# Engineering a nanobody against a bacterial plasmid stabilization protein

The starting design was a nanobody (VHH) modelled against a largely helical face of a bacterial plasmid stabilization protein. All structures and binding effects described here were computed, and none was measured.

Target sequence: MKARFIAPASLEPDEAVTYYEHQLPGLGYRFFRETSISIERILFMPDAWPKVGERTRRCMLKGFPYALFYVQEQQEILVTAVAHLHRDPEHYRNRIE

Starting nanobody: EVQVVESGGGLVQPGGSLRLSCAASGFTFSEFKYALGWYRQAPGNQHERVATIFFNGYAQYPDSVKGRFTISRDNAKNTGYLQMNSLKSEDTAVYYCAAENLNDSDLAYWGQGTQVTVSS

Co-folded model of the target and the binder:
Amino acid sequence: MKARFIAPASLEPDEAVTYYEHQLPGLGYRFFRETSISIERILFMPDAWPKVGERTRRCMLKGFPYALFYVQEQQEILVTAVAHLHRDPEHYRNRIE
Amino acid sequence: EVQVVESGGGLVQPGGSLRLSCAASGFTFSEFKYALGWYRQAPGNQHERVATIFFNGYAQYPDSVKGRFTISRDNAKNTGYLQMNSLKSEDTAVYYCAAENLNDSDLAYWGQGTQVTVSS
Repeated sequence: MKARFIAPASLEPDEAVTYYEHQLPGLGYRFFRETSISIERILFMPDAWPKVGERTRRCMLKGFPYALFYVQEQQEILVTAVAHLHRDPEHYRNRIE
Repeated sequence: EVQVVESGGGLVQPGGSLRLSCAASGFTFSEFKYALGWYRQAPGNQHERVATIFFNGYAQYPDSVKGRFTISRDNAKNTGYLQMNSLKSEDTAVYYCAAENLNDSDLAYWGQGTQVTVSS
């Protein structure tokens, strides 16, 4: 099973990383690391994470106020958002199915 | 198995340009668990990171090379690149590419290195 990002979701880490690198050098690398680790956990146990919609699930990033939103397709995990939990939920709300 | 091989090093005059290549096998650069890094080591110094590109194409550089170096990749060729412009004598070093496993910070696959010498 593989993971894929929809186009909006693939760019969302860039904004977070830019912010965290400005706060402390190395935090952006750590954000990408935690994103990668969380995707591997999802691929291992796709049903382990809470639903937040009819088929959309949410996986919290450890150590960051961000979450991965995803759906399971036939043979892949589709990441639909990488979003800040408390900032502008309208930005990704229409991607929650 | 994951392997990377550098090429493209050489002798260049100050202000010149050089393009390094990093050919990869055993993974693809679009895989989210790998980042491609370029490092350099001059005699008597520790390794210095000079560029990183992540699975989504986001790139980072230290201030020492920002604006002069550009990391990129060609997914069809499974090859990363380091474009080095406006080279200075202090850029003289052995340059290494590394495939870094984001899931395990101790696990990286290093190339053998390629010498870059900037001399008038």

Residues are numbered sequentially along each chain, not by an antibody scheme, and belong to the nanobody unless assigned to the target.

All three binding loops (CDRs) met the target. In CDR1, Phe32 lay against target Ala3, Ser36, Ile39, Glu40 and Leu43. In CDR2, Phe54, Phe55, Asn56 and Tyr58 gathered around the target's own Phe32, while Gln60 hydrogen-bonded to target Glu21. In CDR3, Glu100, Leu102 and Asn103 followed the target helix from Tyr29 to Ile37. This design was the first template, the running best on which each trial was built and against which it was judged.

## Trial 1. Leu102→Pro/Ser105→Phe

With Leu102→Pro/Ser105→Phe, predicted binding was much weaker. Leu102 had rested on target Tyr29, Phe32, Arg33 and Ser36, its backbone hydrogen-bonded to that arginine, which Ser105 only grazed. The variant could not be placed reliably. Proline may have distorted CDR3, but the two mutations were not separated.

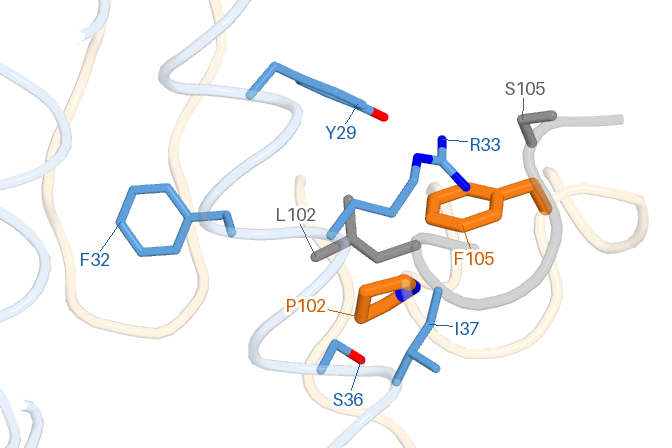
Leu102→Pro/Ser105→Phe is overlaid on the template's pose near target Tyr29 and Arg33, with old side chains gray, new ones orange and target residues blue. Only one of the repeated predictions is pictured each time, with dashes for its possible hydrogen bonds; the text counts only contacts that most of the models share.

## Trial 2. Thr52→Gln

Thr52→Gln was disfavored by the calculation. This CDR2 threonine had only brushed target Tyr29, and the variant gave no dependable complex. The longer glutamine may have lacked room.

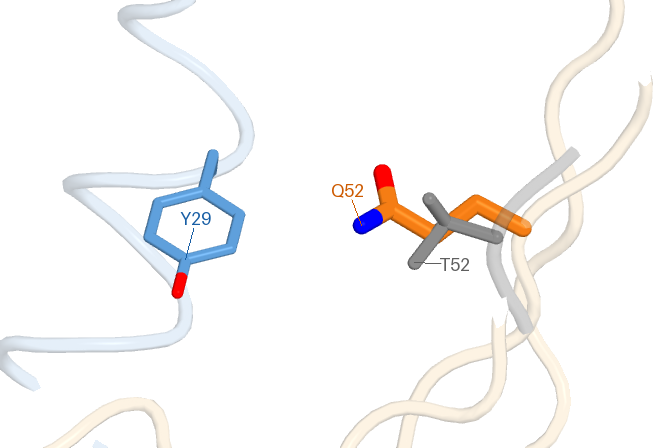
Thr52→Gln is shown beside target Tyr29.

## Trial 3. Phe32→Tyr/Ser105→Glu

Phe32→Tyr/Ser105→Glu greatly increased predicted affinity, and the variant became the template. Tyr32 stayed against target Ser36, Ile39 and Glu40 and gained a hydrogen bond to Glu40, giving up contact with target Ala3 and Leu43 and a backbone bond to Ser36. Glu105, like the serine, scarcely reached target Arg33. A hydroxylated ring plausibly suited this partly polar patch, and an acid may have complemented the arginine, but neither could be credited alone.

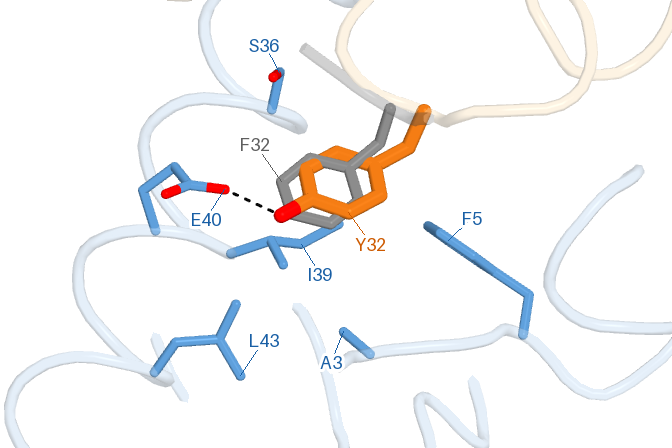
Phe32→Tyr is shown with target Ser36, Ile39 and Glu40.

## Trial 4. Phe29→Leu/Asn103→Leu

Phe29→Leu/Asn103→Leu was predicted to be neutral and was not kept. Position 29, in CDR1, made no lasting target contact in either form. Leu103 exchanged a hydrogen bond to target Ser36 for packing against target Ser36, Ile37 and Glu40. Tyr32 gained contacts while Leu102 left target Phe32, so gains and losses may have cancelled.

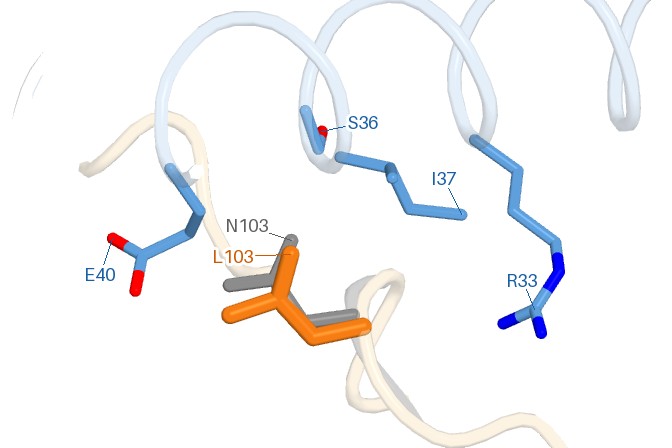
Asn103→Leu is shown near target Ser36, Ile37 and Glu40.

## Trial 5. Tyr32→Asp/Glu100→Asp

Tyr32→Asp/Glu100→Asp was expected to reduce affinity sharply. Tyr32 and Glu100 had hydrogen-bonded to target Glu40 and Tyr29, respectively, and the variant's placement was uncertain. Asp32 could have put a like charge near target Glu40, and the shorter Asp100 might have fallen short of its partner.

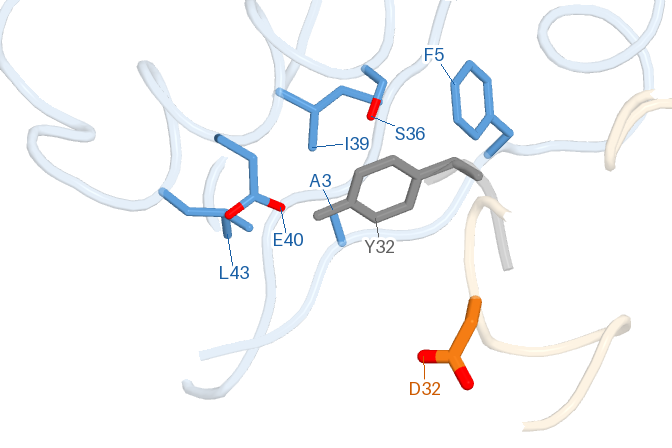
Tyr32→Asp is overlaid on the template's pose near target Ile39 and Glu40.

## Trial 6. Ala35→Leu

Ala35→Leu was predicted to be highly deleterious. The CDR1 alanine had made only glancing contact with target Tyr29, and no reliable complex emerged with leucine. Crowding was a possible cause, since a residue that contributes little contact may still have no space to grow.

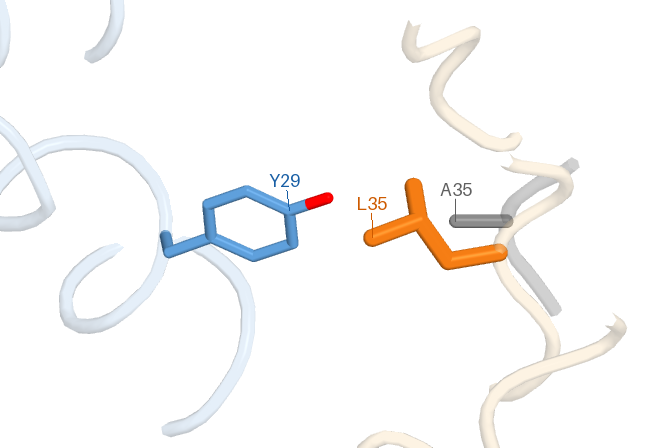
Ala35→Leu is shown beside target Tyr29.

## Trial 7. Gln60→Leu

With Gln60→Leu, predicted binding was stronger, and the mutation entered the template. The hydrogen bond to target Glu21 gave way to packing against target Glu21 and Tyr29. Surface hydrogen bonds compete with water, so covering the nonpolar parts of these residues may have been worth more.

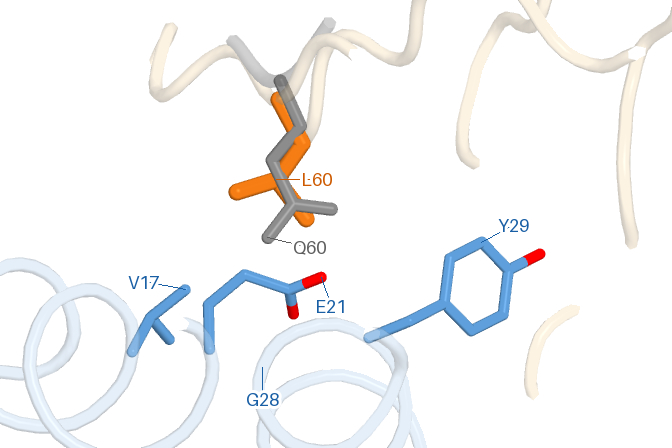
Gln60→Leu is shown with target Glu21 and Tyr29.

## Trial 8. Glu31→Asp/Tyr58→Lys

Glu31→Asp/Tyr58→Lys was favored by the calculation, and both mutations were carried forward. Neither acid at position 31 held a steady target contact. Lys58 reproduced the tyrosine's packing on target Asp14, Val17 and Phe32 and its hydrogen bond to target Thr18. Elsewhere, Tyr32 reached target Ala3, and Leu60 reached target Val17 and Gly28. A positive charge near target Asp14 may have helped, although the lysine was not tested alone.

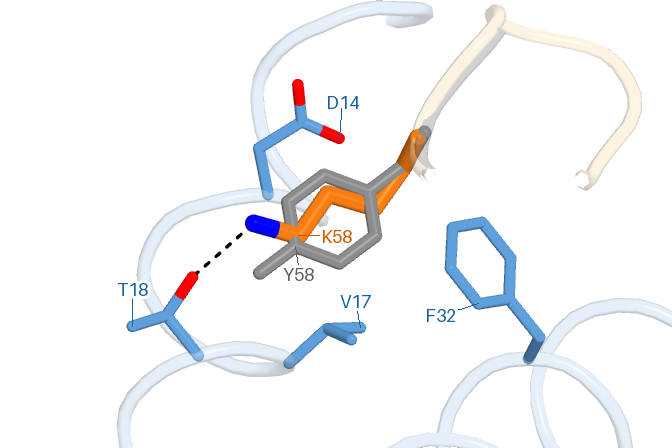
Tyr58→Lys is shown among target Asp14, Val17, Thr18 and Phe32.

## Trial 9. Phe54→Met/Asn56→Arg

Phe54→Met/Asn56→Arg decreased predicted affinity steeply. Phe54 had lain against target Tyr29 and Phe32, and Asn56 had hydrogen-bonded to target Asp14 and the backbone of target Ser10. With no trustworthy model of the variant, either the lost ring or the bulky arginine could have been responsible.

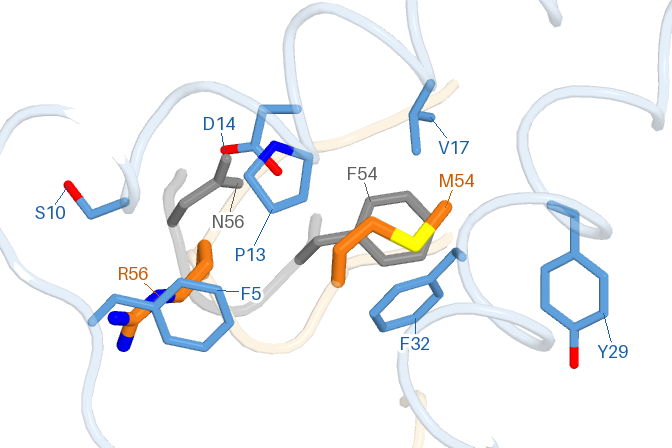
Phe54→Met/Asn56→Arg is shown with target Ser10, Asp14, Tyr29 and Phe32.

## Trial 10. Lys58→Phe/Asn103→Leu

Lys58→Phe/Asn103→Leu was strongly disfavored by the calculation. Phe58 kept the lysine's packing partners but could not hydrogen-bond to target Thr18. Leu103 replaced hydrogen bonds to target Ser36 and Ile37 with packing, and Leu102 again left target Phe32. Asn103→Leu had been tolerated in trial 4, which pointed toward position 58, although the template and partner mutation differed.

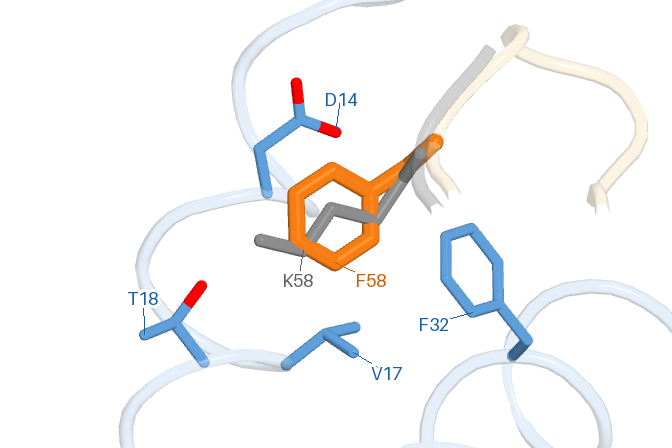
Lys58→Phe is shown near target Asp14, Val17 and Thr18.

## Trial 11. Asn101→Gly/Leu102→Ile

With Asn101→Gly/Leu102→Ile, predicted binding was far weaker. Position 101 remained marginal to the interface. Ile102 shifted along the target helix to Ser36, Ile37 and Glu40, abandoning target Tyr29, Phe32 and Arg33, and Glu100 lost its hold on target Tyr29. Glycine's flexibility or isoleucine's branching near the backbone may have rearranged the loop.

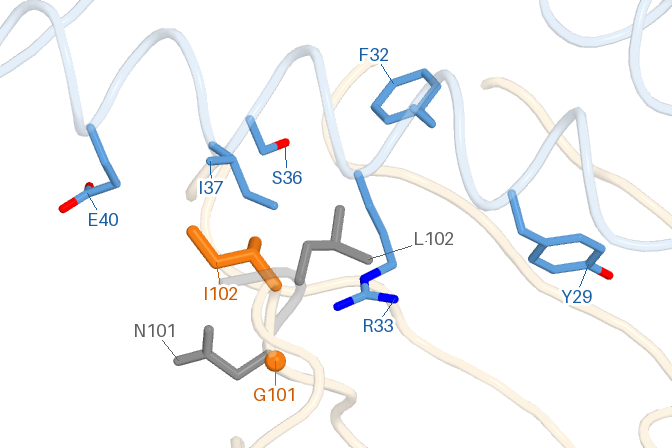
Asn101→Gly/Leu102→Ile is shown with target Tyr29, Arg33, Ser36 and Ile37.

## Trial 12. Tyr32→Lys/Thr52→Trp

Tyr32→Lys/Thr52→Trp was predicted to be severely deleterious. The mutations removed a ring that had covered target Ala3, Ser36 and Ile39 and introduced a large one where Thr52 met target Tyr29. Either might have disrupted the fit, but the complex was too uncertain to tell.

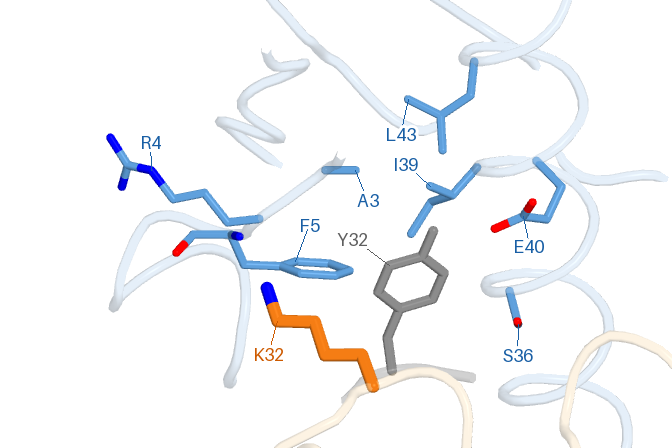
Tyr32→Lys is overlaid on the template's pose near target Ala3, Ile39 and Glu40.

## Trial 13. Glu105→Asp

Glu105→Asp left predicted affinity essentially unchanged, and the glutamate stayed. In this template, Glu105 both leaned on target Arg33 and formed a salt bridge with it. Aspartate kept only the salt bridge, suggesting that charge mattered more than length.

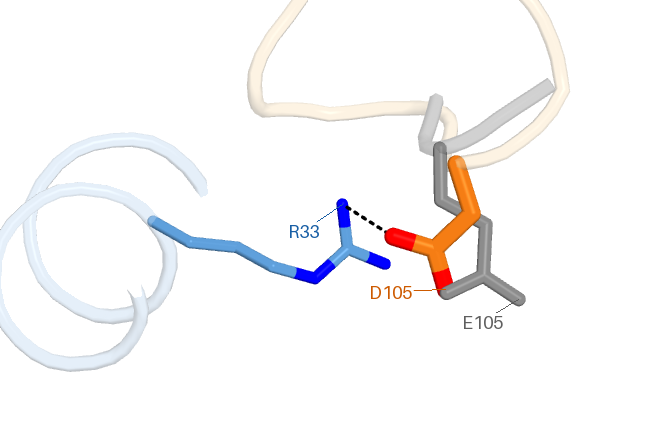
Glu105→Asp is shown beside target Arg33.

## Trial 14. Leu102→Val

Leu102→Val was expected to reduce affinity greatly. Valine still touched target Phe32 and Arg33 but lost target Tyr29 and Ser36 and the backbone bond to the arginine. Glu100 also parted from target Tyr29, which hydrogen-bonded to Thr52 instead. The shorter side chain apparently could not span the site.

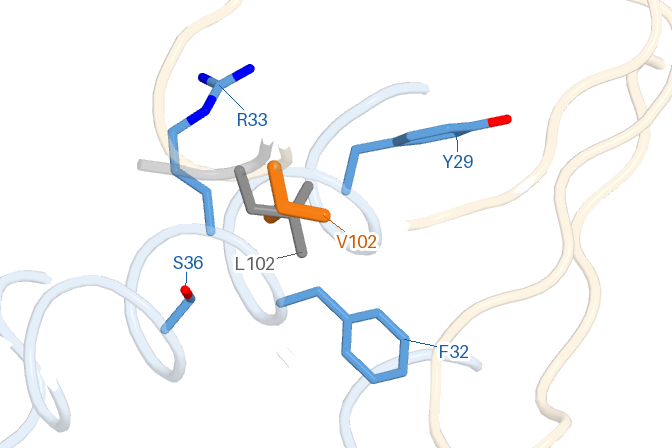
Leu102→Val is shown among target Tyr29, Phe32, Arg33 and Ser36.

## Trial 15. Leu60→Ile

Leu60→Ile was neither favored nor disfavored by the calculation, so leucine remained. Isoleucine kept contact with target Glu21 and traded target Val17 and Gly28 for Tyr29, while Glu105 lost its packing on target Arg33. Position 60 seemed to accept either aliphatic shape.

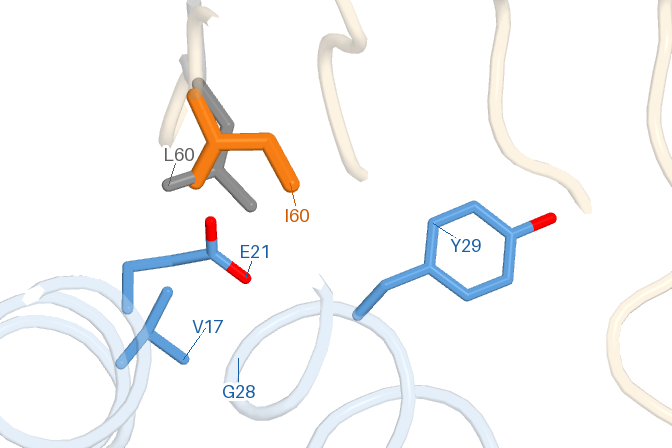
Leu60→Ile is shown with target Val17, Glu21, Gly28 and Tyr29.

## Trial 16. Glu100→Gly

Glu100→Gly caused a large decrease in predicted affinity. The hydrogen bond and packing with target Tyr29 disappeared, leaving only a faint contact with target Phe32. Leu102 also lost its backbone bond to target Arg33, suggesting that the glutamate helped position CDR3. New hydrogen bonds from Tyr32 and Thr52 evidently did not compensate.

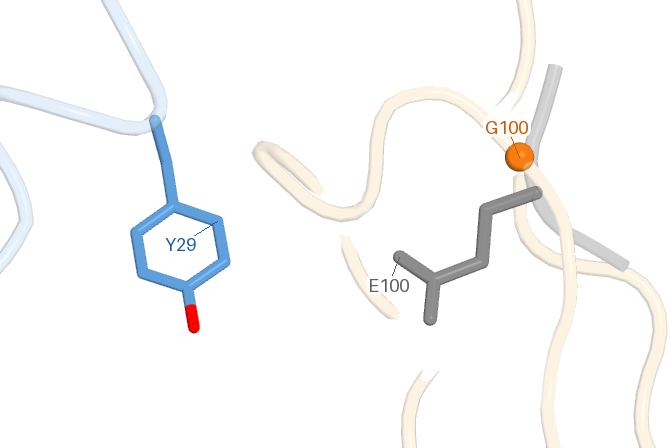
Glu100→Gly is shown beside target Tyr29.

## Trial 17. Leu102→His

With Leu102→His, predicted binding was much weaker. Histidine preserved the contacts with target Arg33 and Ser36, including the backbone bond, but lost target Tyr29 and Phe32. As with valine, target Tyr29 switched its hydrogen bond from Glu100 to Thr52. The polar ring probably fitted the two aromatic residues less well than leucine.

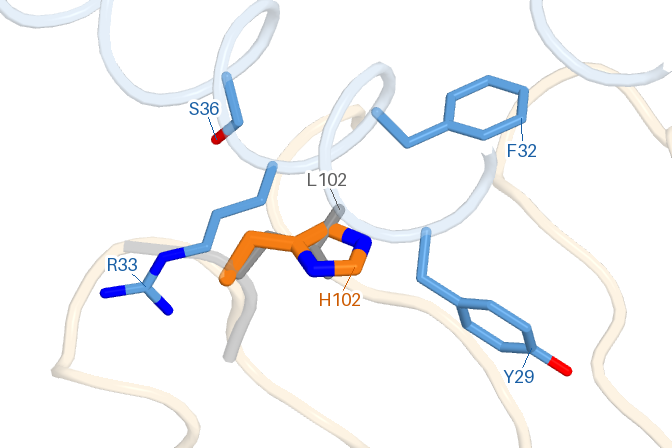
Leu102→His is shown near target Tyr29, Phe32, Arg33 and Ser36.

## Trial 18. Asn56→Arg/Glu105→Met

Asn56→Arg/Glu105→Met was heavily disfavored by the calculation. It replaced the amide linking target Ser10 and Asp14 and removed the charge paired with target Arg33. As in trial 9, a variant carrying Arg56 could not be positioned reliably, which cast suspicion on the arginine without isolating it.

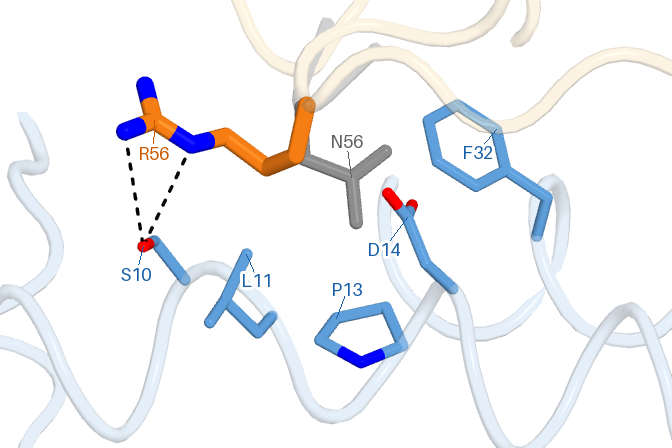
Asn56→Arg is shown with target Ser10, Asp14 and Phe32.

## Trial 19. Thr52→Met/Leu102→Asp

Thr52→Met/Leu102→Asp was expected to reduce affinity drastically. Both original residues had touched target Tyr29, and the variant's contacts could not be established. Methionine may have crowded that tyrosine, while aspartate would have brought a charge, costly to bury, onto the aromatic surface that leucine had covered.

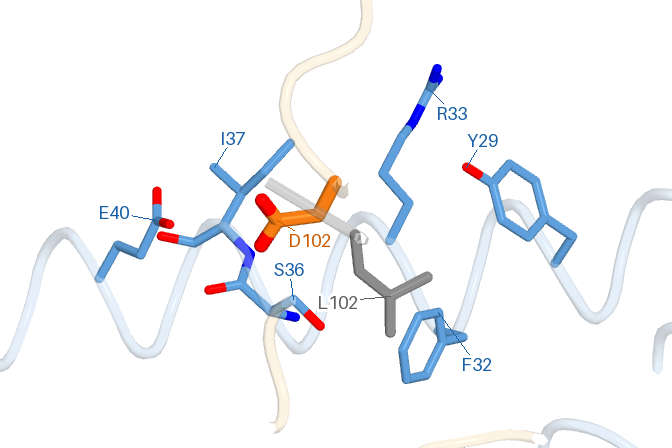
Leu102→Asp is shown among target Tyr29, Phe32, Arg33 and Ser36.

## What the predictions favor

The best design was the template from trial 8, carrying Glu31→Asp/Phe32→Tyr/Tyr58→Lys/Gln60→Leu/Ser105→Glu. Its predicted binding was far stronger than that of the starting design, and its interface was modelled with confidence.

Final nanobody: EVQVVESGGGLVQPGGSLRLSCAASGFTFSDYKYALGWYRQAPGNQHERVATIFFNGKALYPDSVKGRFTISRDNAKNTGYLQMNSLKSEDTAVYYCAAENLNDEDLAYWGQGTQVTVSS

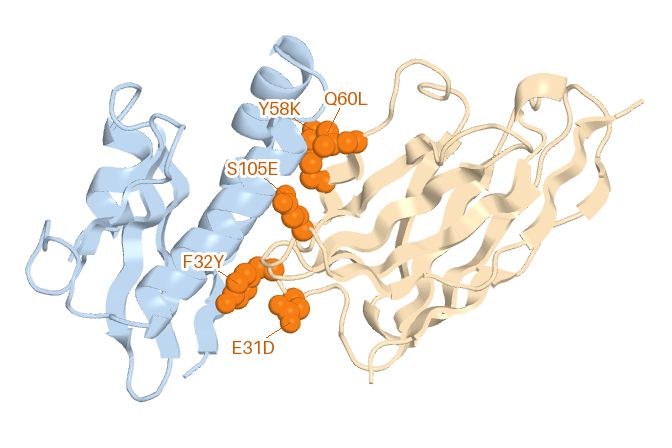
The whole final complex is shown with the target pale blue, the nanobody pale orange and side chains that differ from the start as orange spheres.

The predictions favored a binder that covered target Tyr29 and Phe32 with nonpolar side chains and matched the polar groups around them. Single mutations gave the clearest support to Leu102, which spanned both rings, and Glu100, which hydrogen-bonded to the tyrosine. Phe54, Phe55 and the small amide of Asn56 completed this core in the models, though none was tested alone.

Around the core, the calculation preferred leucine or isoleucine at position 60 and accepted either acid at 105, opposite target Arg33. Paired mutations suggested tyrosine at 32, facing target Glu40, and a long side chain with a polar tip at 58, reaching target Thr18. The changes to avoid, by these predictions, were larger residues at 35 and 52, removal of the Glu100 side chain, shorter or polar replacements for Leu102 and, less certainly, isoleucine at 102 or arginine at 56.